# A minibinder on the strands and loops of a UPF0225 protein

The surface covered by this binder belonged to the bacterial UPF0225 protein ARTSIC4J27_4528. It consisted mainly of β-strands and neighbouring loops, where hydrophobic side chains lay among charged groups and exposed backbone. The binder was a helical miniprotein of 73 residues.

Target sequence: MVEDTESRNCMCLSGEQYRMCCGRFHSGSAEAATAEQLMRSRYSAFVLLDESYLLRTWHPSEAPKHLDLDPGMEWRRLDIVSTGRGGPLDVQGTVEFKAYFRQGGDRGVLHEVSRFVREHGRWFYLDGKIMA

Starting binder sequence: KLSLFQRLKRMSDDELIAEVERVLANPDAAAEAQREVIQRAIRILRESDSEEARKEARDALYFWAMRVAKYHQ

This is the structural model for those sequences.
Amino acid sequence: MVEDTESRNCMCLSGEQYRMCCGRFHSGSAEAATAEQLMRSRYSAFVLLDESYLLRTWHPSEAPKHLDLDPGMEWRRLDIVSTGRGGPLDVQGTVEFKAYFRQGGDRGVLHEVSRFVREHGRWFYLDGKIMA
Amino acid sequence: KLSLFQRLKRMSDDELIAEVERVLANPDAAAEAQREVIQRAIRILRESDSEEARKEARDALYFWAMRVAKYHQ
Repeated sequence: MVEDTESRNCMCLSGEQYRMCCGRFHSGSAEAATAEQLMRSRYSAFVLLDESYLLRTWHPSEAPKHLDLDPGMEWRRLDIVSTGRGGPLDVQGTVEFKAYFRQGGDRGVLHEVSRFVREHGRWFYLDGKIMA
Repeated sequence: KLSLFQRLKRMSDDELIAEVERVLANPDAAAEAQREVIQRAIRILRESDSEEARKEARDALYFWAMRVAKYHQ
């Protein structure tokens, strides 16, 4: 049986269905109101290999021309460790997260502090620092 | 056909460290901004008794290397 992406739980593990969570941002029917919402939606886009969404939510000053997404990288869990600003009234924000993955039978983690900026009413991913 | 991540994972720890140190020898601004964090990851990979710490350090080096490659493509 193939499960409908629209009715499944959101990959970002918010506890909501994808349709009512990150799917709203992917479809463009809503805009992320906080840096954390944008970060979660970008994580879900990595899970779905949605290059278009990732590129259009990347700040133009830092966006690559292309993404080389790895379909063999299975993102399994997202933990939000902390946030700095990034609320509905802010224009800058940070999100510290751990994203857990499997690839080729091995497990690993991406630990990052990502920066976000709000311009013209929209949040954009700016860049991130890899944590050790 | 291997992704960049898969190619990095096939490197030994010594090969990974050498590649990262090569990039740090002539860094751009983004690489320089993370120098201290990346040098700490290298030290953990060389010296730590904790396999969990070594594994996390290795992952940090993989993702950093992929990030650098993005900016040079």

All structures and binding effects described here were computed, and none was measured. Each round applied one or more mutations to the running best, beginning with the starting binder, and compared the variant with it.

## Helix 3 and the amino-terminal contacts

In silico, Ala33→Asp raised affinity for the target. Ala33, on the binder's helix 3, had made no lasting contact, whereas the aspartate lay against target Lys129 and formed a salt bridge with it. A polar group within reach of that lysine was a plausible source of the gain, although binder Phe5 also moved, leaving target Met73, Phe101 and Gln103 for Asp68, Leu69 and Asp70. The variant became the running best.

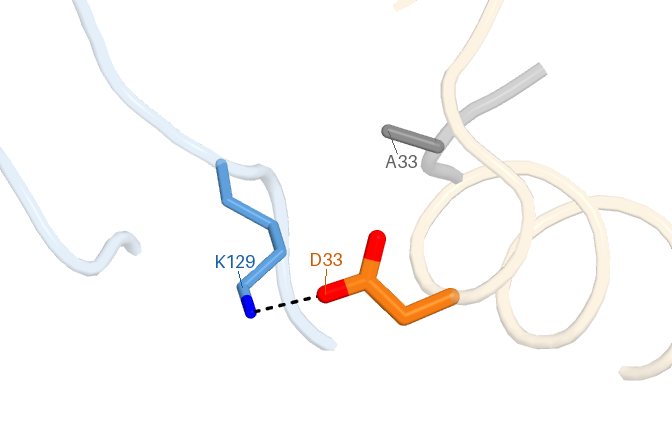
Ala33→Asp beside target Lys129, with the old binder laid onto the new pose, the old side chain in gray, the new one in orange and the target residue in blue. These views use one predicted model apiece and draw its polar contacts as dashes; the text counts only contacts that most of the models share.

The Ser3→Thr + Phe5→Tyr variant was predicted to bind about as well as the running best. Threonine in the binder's opening loop only grazed target Asp68, as serine had. On helix 1, tyrosine kept the ring's contacts with target Asp68, Leu69 and Asp70 and added Pro71. Both mutations conserved the character of the side chain, and neither was kept.

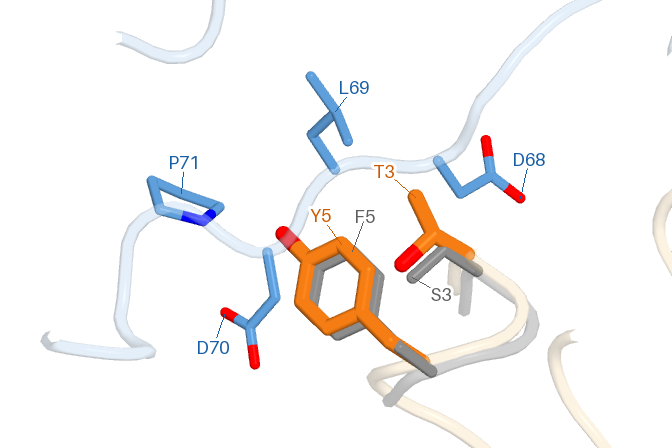
Ser3→Thr + Phe5→Tyr with target Asp68, Leu69, Asp70 and Pro71.

## The exposed backbone of the strands

Following Asp59→Arg, modelled binding was greatly reduced. Asp59, on the binder's helix 4, had hydrogen-bonded to the backbone of target Val109. Arginine instead rested on target Phe101 and bonded to the backbone of Arg107, and the binder shifted, parting its Ala60 from target Ala132. A carboxylate can accept a hydrogen bond from a backbone amide, a role that the long, positive arginine presumably could not fill. Asp59 stayed.

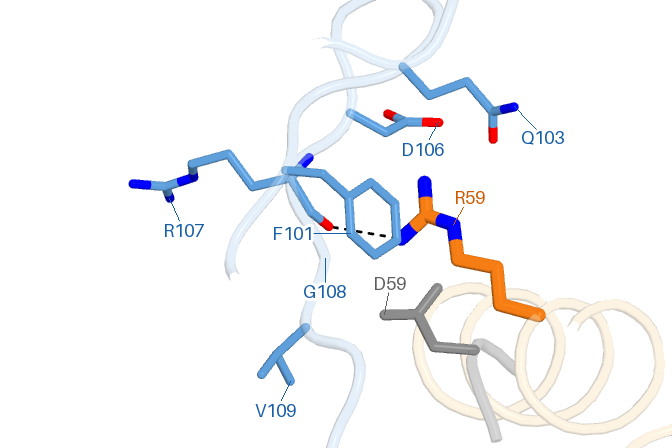
Asp59→Arg among target Phe101, Arg107, Gly108 and Val109.

The computed effect of Gln34→Asp, judged against the running best, was a reduction in binding. From helix 3, the glutamine had lain along target Lys129 and Ile130 and hydrogen-bonded to the Ile130 backbone. Aspartate held no persistent contact, probably because it was shorter and lacked the amide's hydrogen-bond donor. The mutation was dropped.

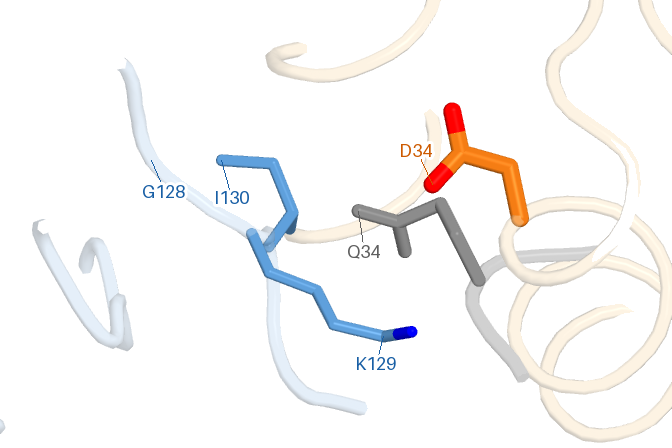
Gln34→Asp opposite target Gly128, Lys129 and Ile130.

## The face of helix 4

In the model, Arg67→Lys + Lys70→Met increased affinity. Binder Lys67 preserved the salt bridge to target Glu112, exchanged a hydrogen bond to the Gly128 backbone for one to Tyr125, and leaned on Ile130. At binder position 70, lysine had touched target Pro64 and Leu67, while methionine touched Pro64 and Trp58, nonpolar company suited to an uncharged chain. This round could not divide the credit between the mutations, and both entered the running best.

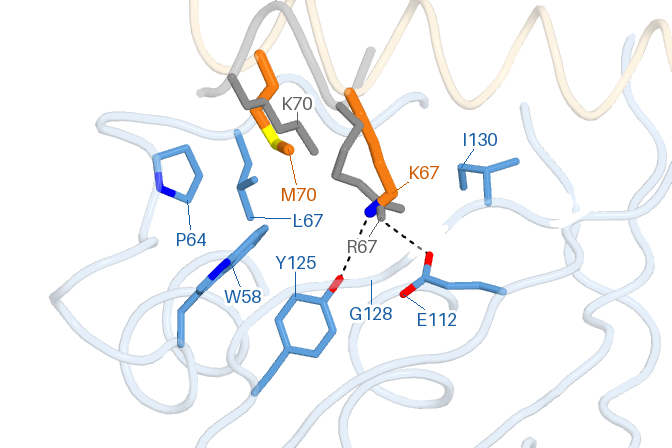
Arg67→Lys + Lys70→Met with target Trp58, Pro64, Leu67, Glu112, Tyr125, Gly128 and Ile130.

Phe63→Ala was predicted to leave the binder far better able to bind the target. The phenylalanine had contacted a hydrophobic cluster of target Met73, Trp75, Phe101 and Leu110. Alanine sat against target Leu110 and Ile130, and the binder adopted a new pose, in which its Ser3 reached target Gln103 and its Phe5 reached target Asp106 and Arg107.

The large ring, although chemically matched to its neighbours, may have propped helix 4 away from a better overall fit. Ala63 was carried forward, and the new pose with it.

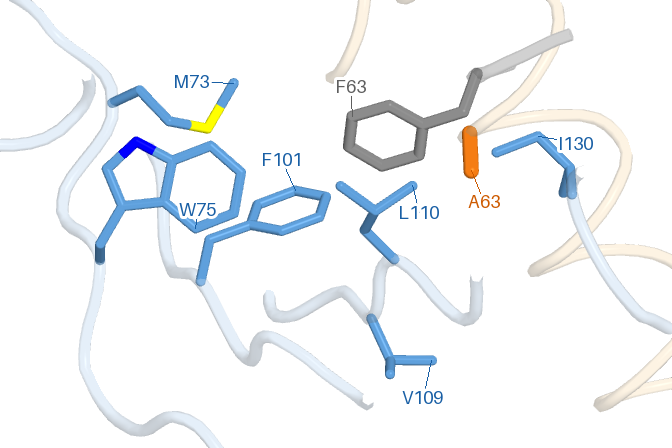
Phe63→Ala facing target Met73, Trp75, Phe101, Leu110 and Ile130.

After Met70→Lys, which restored the starting residue, predicted binding was weaker. In the new pose, binder Met70 had nestled among target Phe46, Leu67, Asp68 and Leu69, with a main-chain hydrogen bond to Asp68. Lysine only skimmed Asp68 and Leu69, and binder His72 lost its backbone pairing with target Lys65 and His66. A charged tip was probably unwelcome in this largely hydrophobic site. Met70 had thus shown a value of its own, at least in this pose, and was retained.

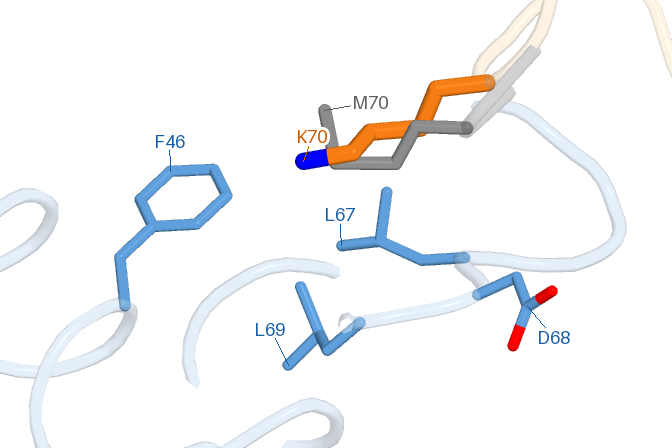
Met70→Lys near target Phe46, Leu67, Asp68 and Leu69.

Judged against the running best, Asp59→Trp brought a large reduction in computed binding. Aspartate had rested on target Val109, while tryptophan spread across Arg107, Gly108 and Val109, and binder Lys9 gained a salt bridge to target Asp106. These contacts did not explain the loss. Taken with the arginine result, it suggested that this position suited a short or acidic side chain, and Asp59 remained.

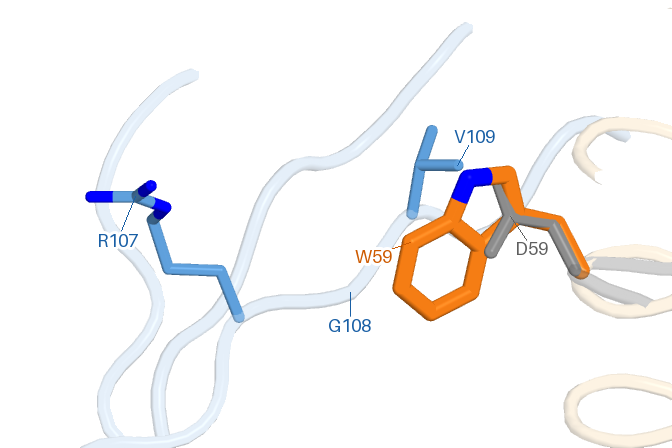
Asp59→Trp alongside target Arg107, Gly108 and Val109.

## Around target Lys129 and Ile130

In silico, Asp33→Tyr + Val37→Trp sharply lowered affinity. Binder position 33 traded its contact with target Lys129 for a hydrogen bond to Asp127, and position 37 moved from target Met131 to Ile130. Between them, binder Gln34 lost both its packing and its backbone hydrogen bond. The added bulk may have crowded the glutamine off the strand, but neither ring could be blamed alone. The pair was discarded.

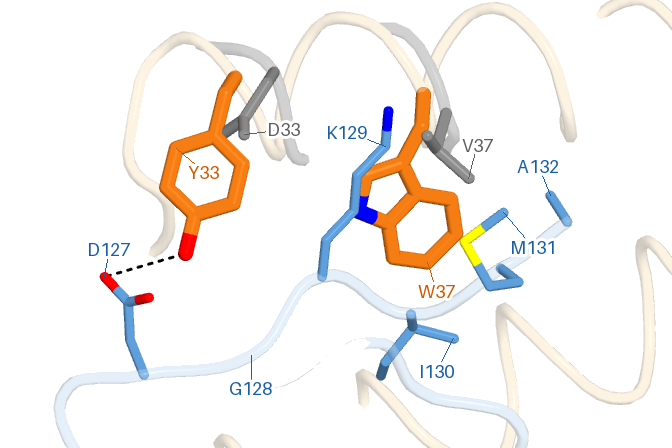
Asp33→Tyr + Val37→Trp along the target segment from Asp127 to Ala132.

The Asp33→Asn variant was expected to be about as able to bind as the running best. In this pose the aspartate had lain against target Lys129 without the earlier salt bridge, and asparagine just brushed that lysine. The negative charge therefore appeared dispensable by this stage, with a neutral polar group of similar size serving as well. The running best kept Asp33.

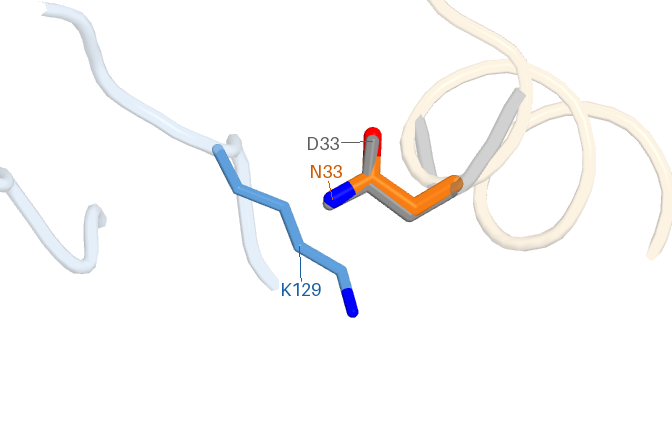
Asp33→Asn next to target Lys129.

Following Gln34→Leu, predicted binding fell steeply. Leucine made only glancing contact with target Ile130, giving up the glutamine's packing on Lys129 and its hydrogen bond to the Ile130 backbone. Binder Asp33 and Trp64 also lost their contacts with this strand. Since aspartate had fared poorly too, the site seemed to call for reach and a polar amide together, and Gln34 was retained.

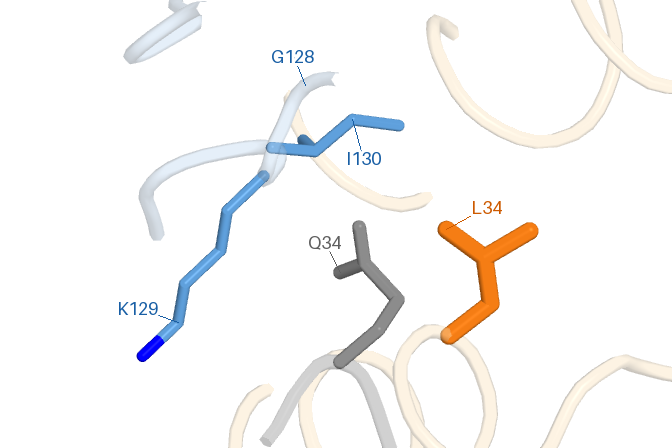
Gln34→Leu with target Gly128, Lys129 and Ile130.

The modelled effect of Ala63→Leu was a large loss of binding relative to the running best. Leucine kept the contact with target Leu110 but met Phe101 in place of Ile130. Further away, binder Ser3 let go of target Gln103 and binder Phe5 left target Asp106, undoing contacts that had arrived with alanine. Leucine and phenylalanine had now both ranked far below alanine, which pointed to limited room at this position. Ala63 stayed.

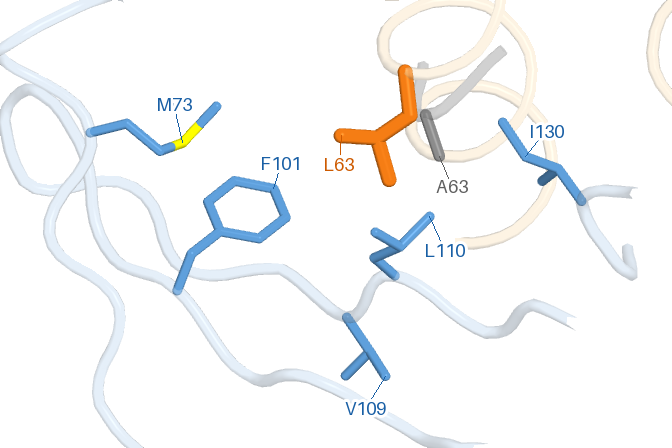
Ala63→Leu amid target Met73, Phe101, Val109, Leu110 and Ile130.

By computation, Asp33→Tyr + Gln34→Leu lowered affinity greatly. The original pair had contacted target Lys129, with Gln34 also holding target Ile130. The variant could not be placed reliably on the target, so its contacts were unknown. The outcome agreed with that of Gln34→Leu alone and left the tyrosine's share unresolved. Neither mutation was adopted.

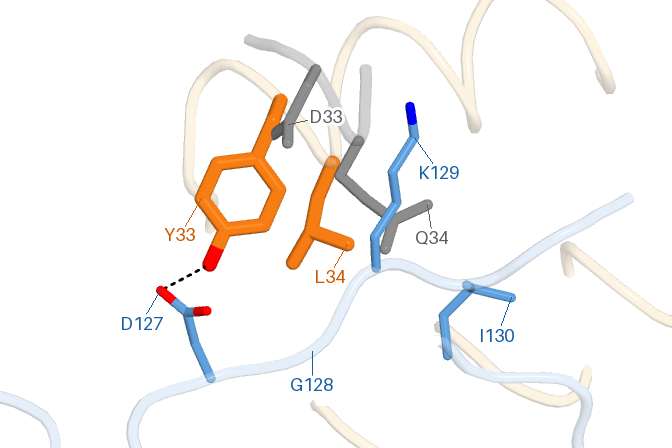
Asp33→Tyr + Gln34→Leu with target Asp127, Gly128, Lys129 and Ile130.

## Helix 1 and the amino terminus

Phe5→Met was predicted to leave the binder much less able to bind. The ring had covered target Phe101 and the strand from Asp106 to Gly108. Methionine retained Phe101 but turned to target Gln103, to which its backbone formed a hydrogen bond. Meanwhile, binder Ser3 lost its hydrogen bond to Gln103, and binder Arg10 lost its salt bridge to target Asp106.

A flat ring probably fitted over the strand better than a flexible chain, especially where glycine left the backbone open. The tolerance of tyrosine was consistent with an aromatic preference, though it came from a double mutant in another pose. Phe5 was kept.

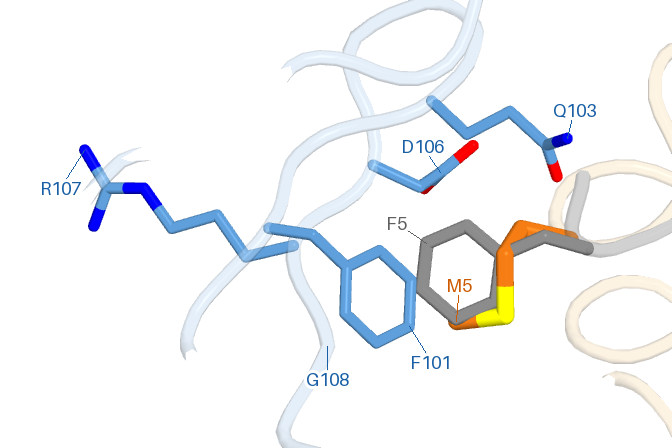
Phe5→Met beside target Phe101, Gln103, Asp106, Arg107 and Gly108.

After Lys1→Ser, modelled binding was essentially unaltered. Neither residue, at the very tip of the binder, made a sustained contact with the target, so the change in length and charge apparently had little to act on. The running best was unchanged.

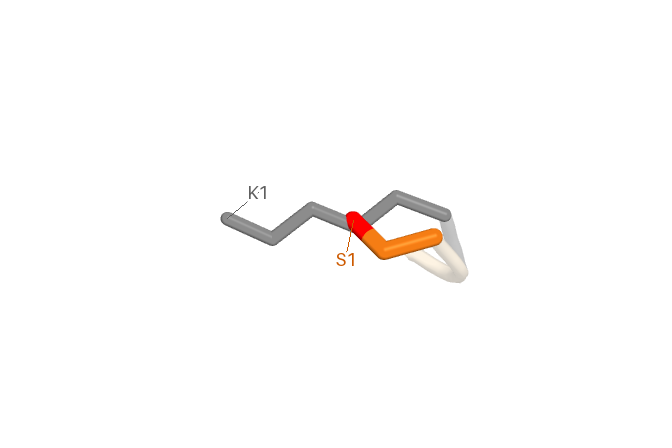
Lys1→Ser, with no target residue near enough to be drawn.

## Aromatic residues of helix 4 and the adjoining loop

The predicted effect of Trp64→Thr, set against the running best, was neutral. Tryptophan had leaned on target Ile130, which the smaller threonine scarcely reached, and binder Ala63 lost its contact with target Leu110. The indole seemed to contribute little despite its size, perhaps because binder Gln34, Ala63 and Lys67 also covered that isoleucine. The mutation was not carried forward.

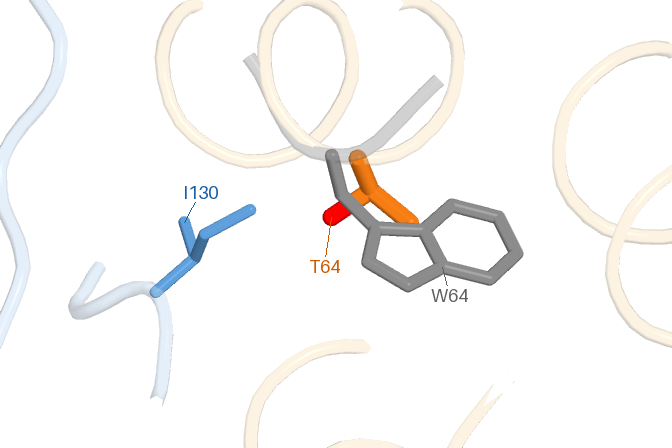
Trp64→Thr near target Ile130.

In silico, Trp64→Phe made no appreciable difference to affinity. Phenylalanine also touched target Ile130 only lightly, and contacts lapsed between binder Ser3 and target Gln103 and between binder Gln73 and target Pro64. With both a smaller ring and a small polar residue tolerated, position 64 appeared permissive. Trp64 remained.

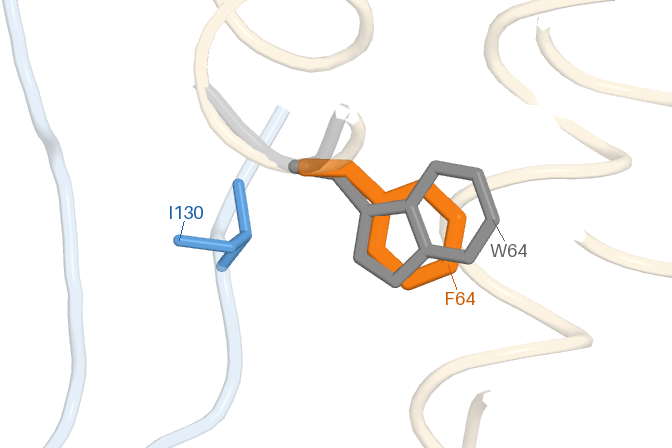
Trp64→Phe near target Ile130.

The Tyr71→Glu variant was expected to bind roughly as well as the running best. In the loop after helix 4, tyrosine had contacted target Trp58 and Leu67, and glutamate kept only Trp58. Binder Lys67 switched its hydrogen bond from the backbone of target Gly128 to Tyr125, and binder His72 lost its backbone bond to target Lys65. The interface seemed to absorb these adjustments, and Tyr71 was left in place.

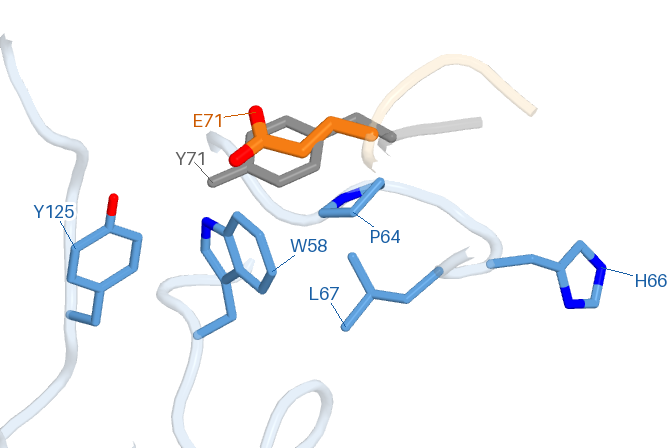
Tyr71→Glu with target Trp58, Pro64, His66, Leu67 and Tyr125.

## The interface as a whole

The best design overall carried Ala33→Asp + Phe63→Ala + Arg67→Lys + Lys70→Met. It ranked far above the starting binder in predicted binding, and its interface was modelled with confidence.

Final binder sequence: KLSLFQRLKRMSDDELIAEVERVLANPDAAAEDQREVIQRAIRILRESDSEEARKEARDALYAWAMKVAMYHQ

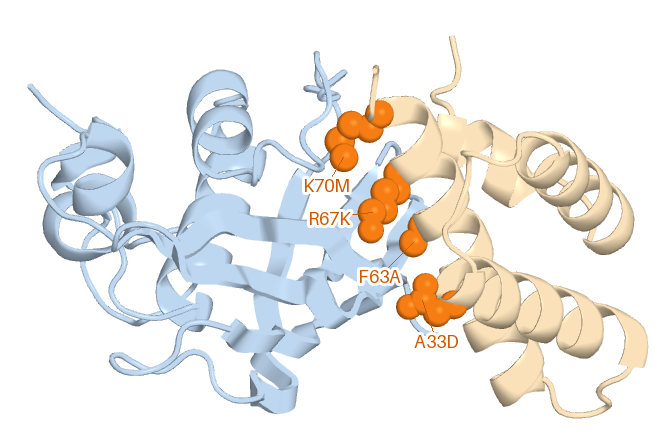
The whole final complex, with the target in pale blue, the binder in pale orange and the side chains that differ from the start as orange spheres.

The predictions favored a binder whose helix 4 presented a very small side chain, alanine, at position 63, against target Leu110 and Ile130. On the same helix they favored a short aspartate at 59, beside target Val109, and a nonpolar methionine at 70, among target Phe46, Leu67 and Leu69. Either lysine or arginine at 67 paired with target Glu112, though that position was never varied alone. On the other helices, the preferred residues were a glutamine at 34, bonded to the backbone of target Ile130, an aromatic ring at 5, over target Phe101 and Gly108, and a compact polar residue at 33, near target Lys129.

Binder positions 1, 64 and 71 tolerated the substitutions tried. The changes to avoid, according to the predictions, were bulk at 59 or 63, large rings at 33 and 37 together, lysine at 70, and loss of either the amide at 34 or the ring at 5.